Side-chain preferences of a minibinder against the regulator YhcF

An arginine on a loop of the target distinguishes this site, pairing with acidic side chains from two helices of the starting binder. The target is YhcF, a GntR-family DNA-binding transcriptional regulator from Brevibacterium, and the binder is a 71-residue minibinder. All structures and outcomes described here are computed, and none rests on a measured affinity.

Target sequence: MGEYDHLRLIDGAGAAMPPYEQIRRGIIDAVATGELLAGDRLPAIRAHATDQGLAVNTVARAYRELEEAGIVTTRRGAGTRISEGIDPADLPTASGLDPAVETYAAEVVATARERGLPLDQLVVAVRDAVAG

Starting binder: SFVEEIFEEFARELRGAKSLEQLRRDIAMDTRFARRILEREGIEGVEEIMREFARLAEEILRELEEALASQ

Modelled complex:
């Protein structure tokens, strides 16, 4: 294993997620462990894609989603870097879920708390609605 | 060519570094990626190509040193 293991896809039994999600999570994990530090540059998108045998758009999507989450900052033509204000303790935990679903769930929970709704009942109600 | 395009991309991003410490870390990363890519693609003459990459990286380091030393 090398210093860049956080950029490698997991083959076989660990490949439940789409490649762009695996890239995004690997980078988040590397920041959380200190393998990537604030200000560190990610590989250029094309170099990363070539190294992993992926389409350029797959890597670009992962980098874009990281920037949308505030984890990295991209300068046009100058690359993508871990944000200077990043605190490893505040990073989202890896869950394996679609980021859009995670975002929506967080909004629902926050709203329910503001309204004083019992979250344990909310979970049951959602499960029942899905099973319907 | 493929090698030239990859090196141009590396050079553009290396020139974005704001400190010598940052640039040296960027060079170390790009050097490892460049070698892995050349080997994976089966390119001949990897050691000579990597020596050219090292010369390019040294030039970029000198550029930043001069920029930081200017009055």
């Amino acid at each position: 294993m090398g210093e860049y293991d956080h950029l490698r896809l997991i083959d076989g039994a660990g490949a439940a997620m789409p490649p762009y999600e695996q890239i995004r999570r690997g980078i988040i994990d590397a920041v959380a462990t200190g393998e990537l530090l604030a200000g560190d540059r990610l590989p250029a998108i094309r170099a990363h894609a070539t190294d992993q045998g992926l389409a350029v758009n797959t890597v670009a999507r992962a980098y874009r989603e990281l920037e949308e989450a505030g984890i990295v900052t991209t300068r046009r033509g100058a690359g993508t870097r871990i944000s200077e204000g990043i605190d490893p303790a505040d990073l989202p935990t890896a869950s394996g879920l679609d980021p859009a679903v995670e975002t929506y769930a967080a909004e629902v929970v926050a709203t329910a708390r503001e309204r004083g709704l019992p979250l344990d009942q909310l979970v049951v109600a959602v499960r029942d609605a899905v099973a319907g | 060519s493929f090698v030239e395009e990859i090196f141009e991309e590396f050079a553009r991003e290396l020139r974005g570094a704001k400190s010598l410490e940052q640039l040296r870390r960027d060079i170390a990363m790009d050097t490892r990626f460049a070698r892995r890519i050349l080997e994976r693609e089966g390119i001949e003459g990897v050691e000579e190509i990597m020596r050219e990459f090292a010369r390019l990286a040294e030039e970029i380091l000198r550029e930043l040193e001069e920029a930081l030393a200017s009055q």

Each round modifies the reference, meaning the best design so far, and is judged against it.

1. F10M replaces a phenylalanine in the binder's first helix that rests on target Ala47. With this substitution, predicted affinity rises sharply, and the variant becomes the reference. Met10 only grazes Ala47, but binder Ile6 now meets target Ala47 and Thr50, and binder Glu9 hydrogen-bonds to the backbone of target Arg46. Removing the ring may let the helix settle closer.

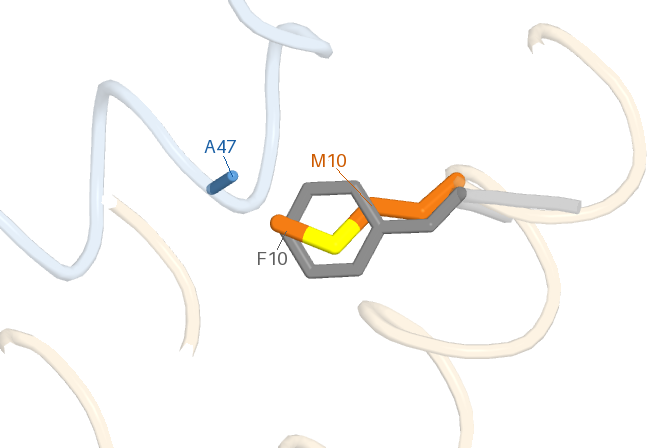
F10M beside target Ala47, with the old side chain in gray, the new one in orange and target residues in blue. These views use one predicted model apiece and draw its polar contacts as dashes; the text follows the consensus of the predictions, so the two can differ.

2. I37Y alters a second-helix isoleucine that lies against target Ala47, Thr50 and Asp51. Applied to the reference, it strongly disfavors predicted binding and is discarded. The variant cannot be placed reliably, perhaps because tyrosine is too large to fit against this target helix.

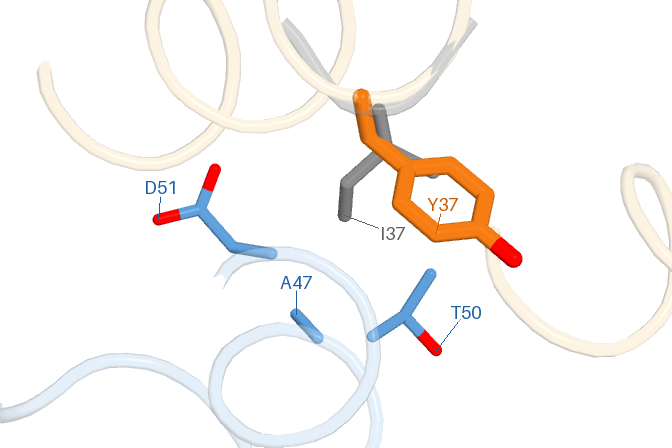
I37Y laid onto the earlier design's pose, with target Ala47, Thr50 and Asp51.

3. D26E lengthens a second-helix acid that touches target Arg41 and forms a salt bridge with target Arg81. The takeaway is that modelled binding deteriorates, so Asp26 stays. Glu26 bridges both arginines, but binder Gln22 loses its contact with Arg81. The added charge pair may not repay the disturbed packing and the more flexible side chain.

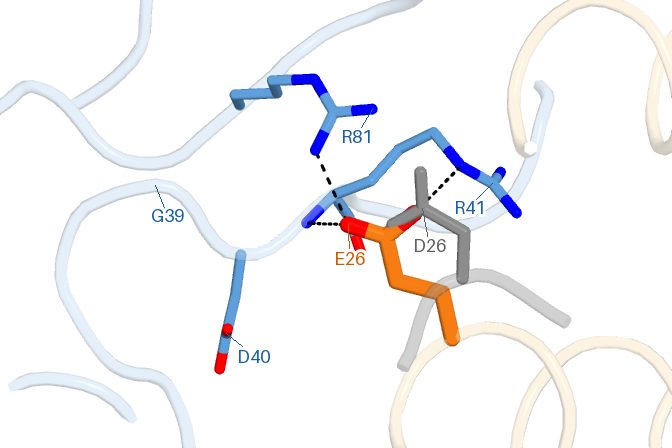
D26E among target Gly39, Asp40, Arg41 and Arg81.

4. R25H exchanges the second-helix arginine that pairs with target Asp40. Where it is made, predicted affinity drops steeply, and the reference stands. No dependable pose emerges. Histidine, shorter and mostly uncharged, probably cannot maintain the salt bridge.

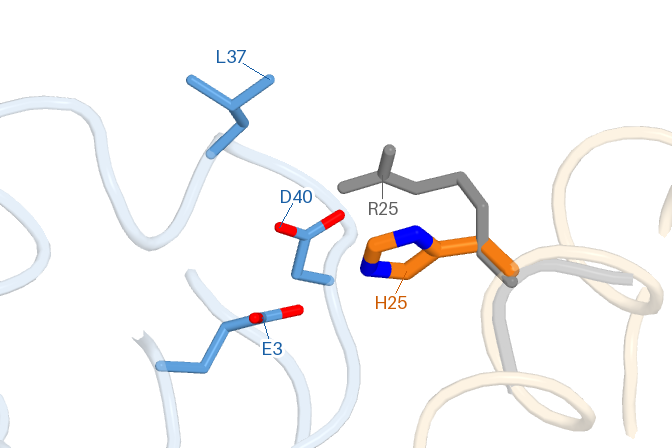
R25H with target Glu3, Leu37 and Asp40.

5. F2K replaces a phenylalanine near the binder's amino terminus that leans on target Thr50. Through this change computed affinity rises, and Lys2 is carried forward. The lysine hardly reaches Thr50, so no new contact explains the gain, although a polar residue may suit the edge of the interface.

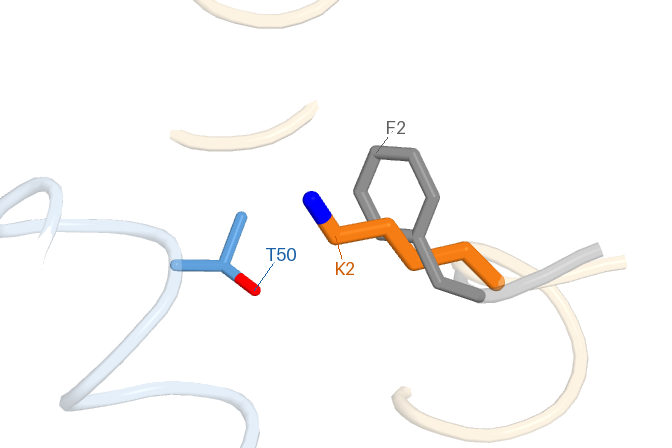
F2K beside target Thr50.

6. R12K changes a first-helix arginine that just brushes target Gly77. Applied to the reference, it disfavors predicted binding and is set aside. Lys12 keeps the charge and sits closer against Gly77, so the contacts leave the decline unexplained.

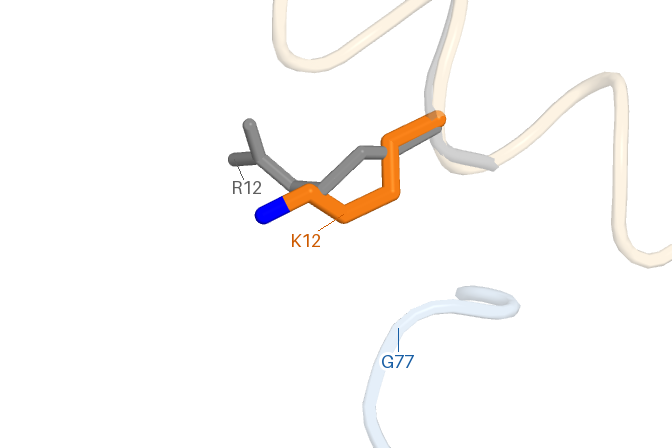
R12K beside target Gly77.

7. E9D/E13Y alters two first-helix glutamates. Glu9 contacts target Ala44, while Glu13 pairs with target Arg41 and lies against Ala44, Ala78 and Gly79. Modelled binding deteriorates greatly, and neither substitution is kept. Asp9 gains a salt bridge to target Arg46, whereas Tyr13 keeps the packing and adds target Gly77 but gives up the Arg41 bridge. That loss is a plausible cause, though the two effects cannot be separated.

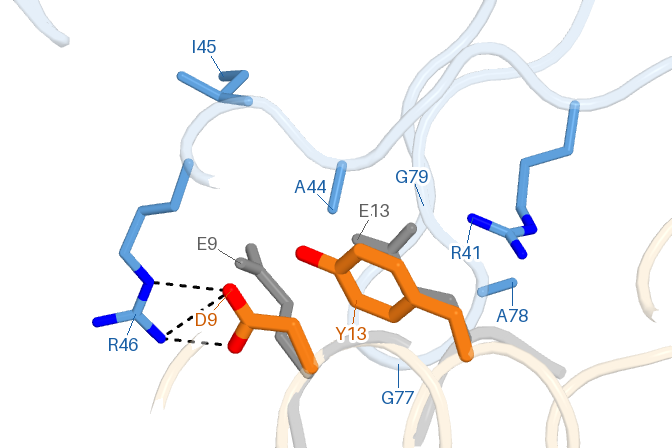
E9D/E13Y with target Arg41, Ala44, Arg46 and Gly77 to Gly79.

8. M29W/I37M changes two hydrophobic residues of the second helix. Met29 covers target Arg41, Leu42 and Pro43, and Ile37 meets target Ala47, Thr50 and Asp51. Where both are replaced, expected affinity falls far, and the pair is rejected. The complex has no trustworthy arrangement. The bulk of tryptophan, the loss of isoleucine's branched shape, or both could be responsible.

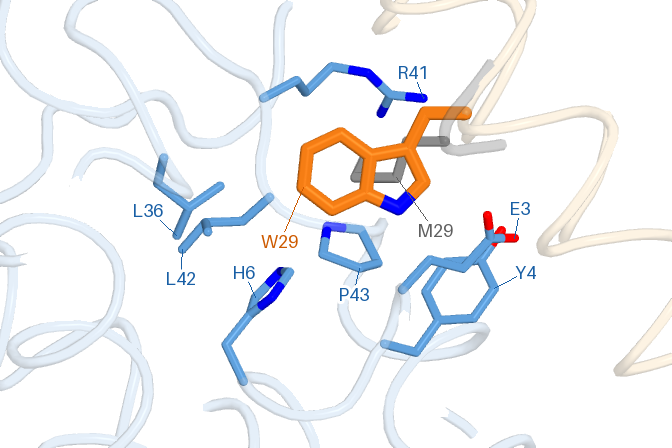
M29W with target residues including Tyr4, Arg41, Leu42 and Pro43.

9. K2R/R12Y modifies first-helix residues in marginal contact with target Thr50 and Gly77, respectively. With these substitutions predicted affinity falls sharply, leaving the reference unchanged. Arg2 remains marginal and Tyr12 settles on Gly77, while binder Glu13 loses target Ala78 and binder Glu41 loses target Thr50. This suggests a shift in seating that cannot be assigned to either change alone.

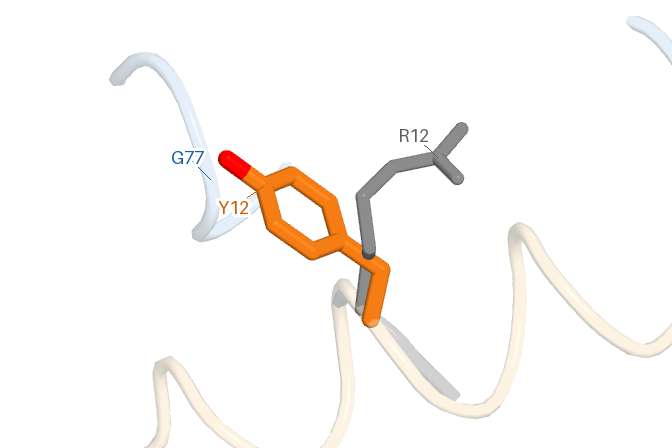
R12Y beside target Gly77.

10. E13A/G16R again concerns the first helix, where Glu13 pairs with target Arg41 amid Ala44, Ala78 and Gly79, and Gly16 skims target Arg75, Ala78 and Arg81. Applied to the reference, the pair strongly disfavors computed binding and is dropped. Ala13 scarcely reaches target Arg41 and Gly77, while Arg16 rests on target Gly77 and Ala78. Binder Lys18 also moves away from the like charge of target Arg75. Any relief is probably outweighed by the lost salt bridge, the new positive charge near target arginines, or both.

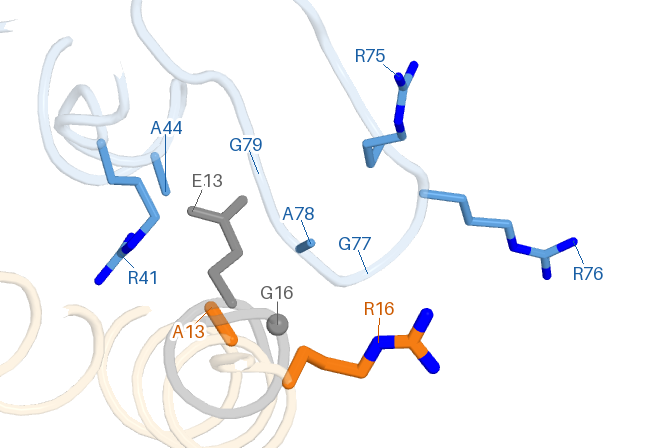
E13A/G16R with target Arg41, Ala44 and Arg75 to Gly79.

11. R25D/R32Y replaces two second-helix arginines, of which Arg25 pairs with target Asp40 and Arg32 has no persistent partner. The takeaway is a large deterioration in predicted binding, and both arginines stay. The variant's placement is uncertain. Asp25 would be expected to repel Asp40, consistent with the sensitivity seen in round 4, but Tyr32 may also contribute.

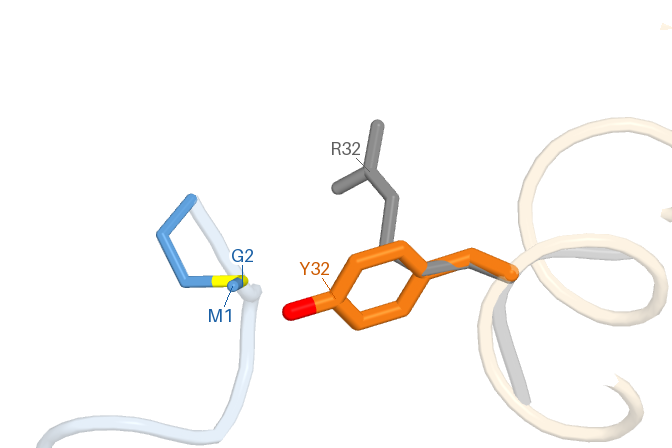
R32Y laid onto the earlier design's pose, with target Met1 and Gly2.

12. R40V shortens a second-helix arginine that hydrogen-bonds to the backbone of target Thr50 and lies along target Asp51. Where it is made, modelled affinity drops markedly, so Arg40 is retained. Val40 makes only glancing contact with Thr50 and has no side-chain donor. Gains elsewhere, including a salt bridge from binder Asp26 to target Arg41, apparently fail to compensate.

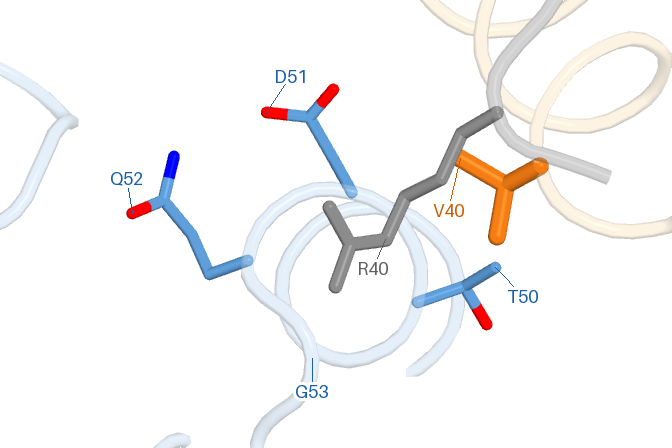
R40V with target Thr50, Asp51, Gln52 and Gly53.

13. G16D adds an acid where the first-helix glycine lightly touches target Arg75, Ala78 and Arg81. Through this substitution predicted affinity falls steeply, and Gly16 remains. Asp16 bridges both arginines and contacts Ala78, so the contacts do not explain the result. Glycine may allow a backbone shape or close approach at the helix end that larger residues hinder, which would also fit round 10.

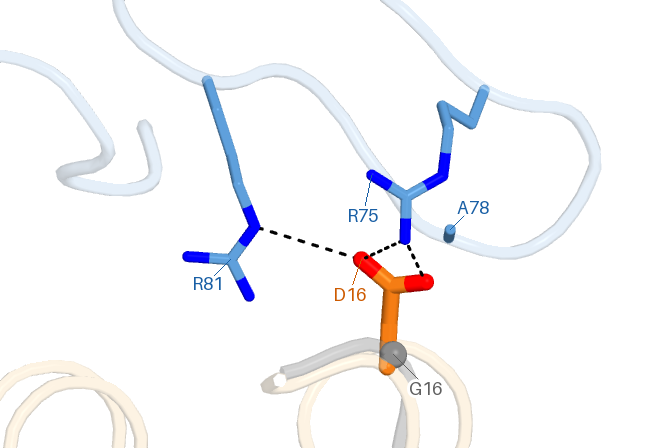
G16D with target Arg75, Ala78 and Arg81.

14. K2L/L14I changes first-helix residues that graze target Thr50 and Arg41, respectively. Applied to the reference, it heavily disfavors modelled binding and is not adopted. No reliable pose is available to interpret. A hydrophobic residue at position 2 may undo the gain of round 5, or the β-branched Ile14 may strain its helix.

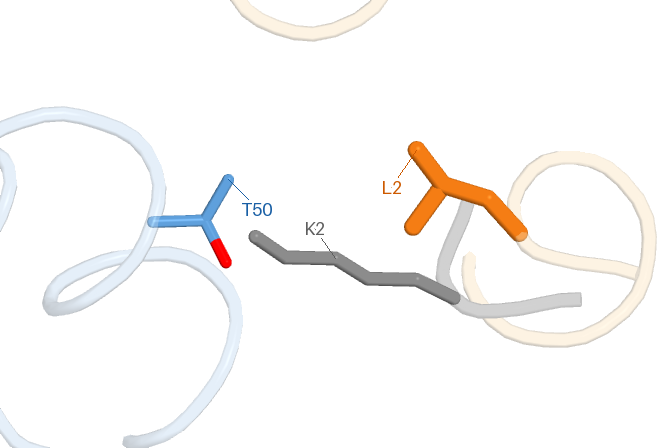
K2L beside target Thr50.

15. M29F puts a ring in place of the second-helix methionine that spans target Arg41, Leu42 and Pro43. Computed binding deteriorates severely, and Met29 is kept. Phe29 retains Pro43 but trades the other two for target Tyr4 and Leu7. Binder Phe33 loses target Tyr4, and binder Glu13 loses target Ala44. A rigid ring seems less able than methionine to follow this loop, in keeping with round 8.

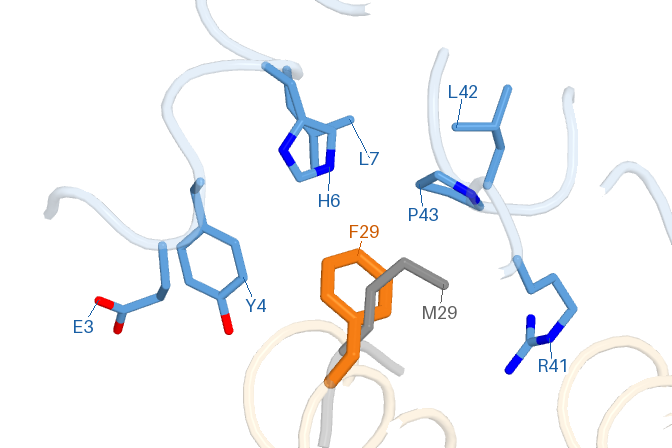
M29F with target residues including Tyr4, Leu7, Arg41, Leu42 and Pro43.

16. E5N/L14M alters first-helix residues in faint contact with target Arg46 and Arg41, respectively. Where the pair is introduced, predicted affinity climbs, and the variant becomes the reference. Asn5 has no lasting target contact, and Met14 still only brushes Arg41. The benefit may lie in the binder's own packing, but the contacts do not explain it, and neither substitution is tested alone.

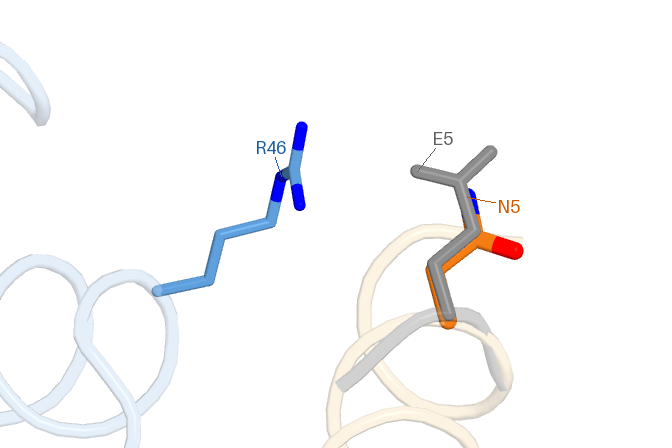
E5N beside target Arg46.

17. R36V replaces the second-helix arginine that forms a salt bridge with target Asp51. With this change expected affinity falls greatly, and the reference holds. Val36 hardly reaches Asp51, binder Ile37 loses that same partner, and binder Glu41 leaves target Thr50. New contacts, including a backbone hydrogen bond between binder Met29 and target Tyr4, seem unable to replace the charge pair.

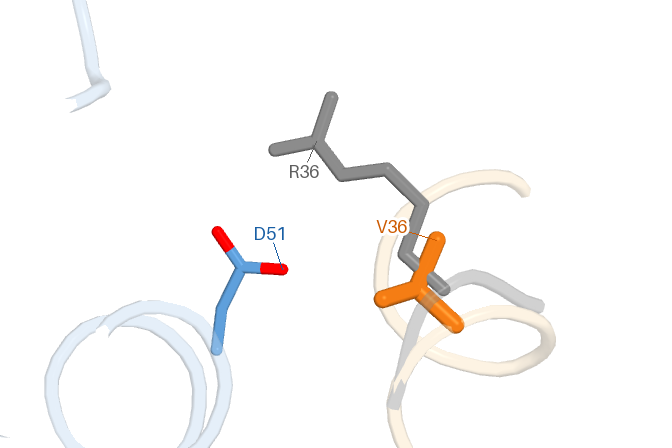
R36V beside target Asp51.

The best design overall comes from round 16 and carries F2K/E5N/F10M/L14M. It is predicted to bind far better than the starting design, and its interface is modelled with confidence.

Final binder: SKVENIFEEMAREMRGAKSLEQLRRDIAMDTRFARRILEREGIEGVEEIMREFARLAEEILRELEEALASQ

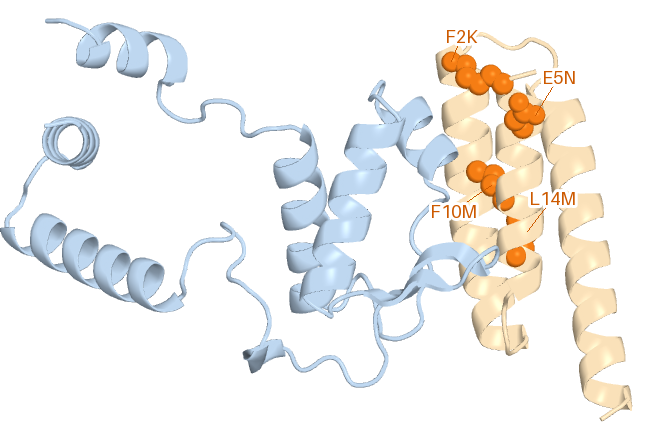
The final complex, with the target in pale blue, the binder in pale orange and side chains that differ from the start as orange spheres.

The predictions favor a binder that matches the target's charges with side chains of suitable reach. Binder Glu13, Asp26 and Asp30 surround target Arg41, with Asp26 also engaging target Arg81 and binder Glu9 pairing with target Arg46. Arginines are favored at binder positions 25, 36 and 40, where they reach target Asp40, Asp51 and the Thr50 backbone, respectively. Hydrophobic contact comes from the binder's flexible Met29 along target Arg41 to Pro43, its Phe33 on target Pro43 and Asp51, and its Ile6 and Ile37 on target Ala47 and Thr50.

Along the binder's first helix, the predictions prefer Lys2, Met10, Arg12 and Gly16, with Asn5 and Met14 as a pair. They disfavor the aromatic residues tried at binder positions 29 and 37, a longer acid at 26, and shorter residues in place of the interface arginines. An added salt bridge is no assurance of improvement here, since the predicted gains all come from residues that end up with little or no target contact while the charged network stays intact.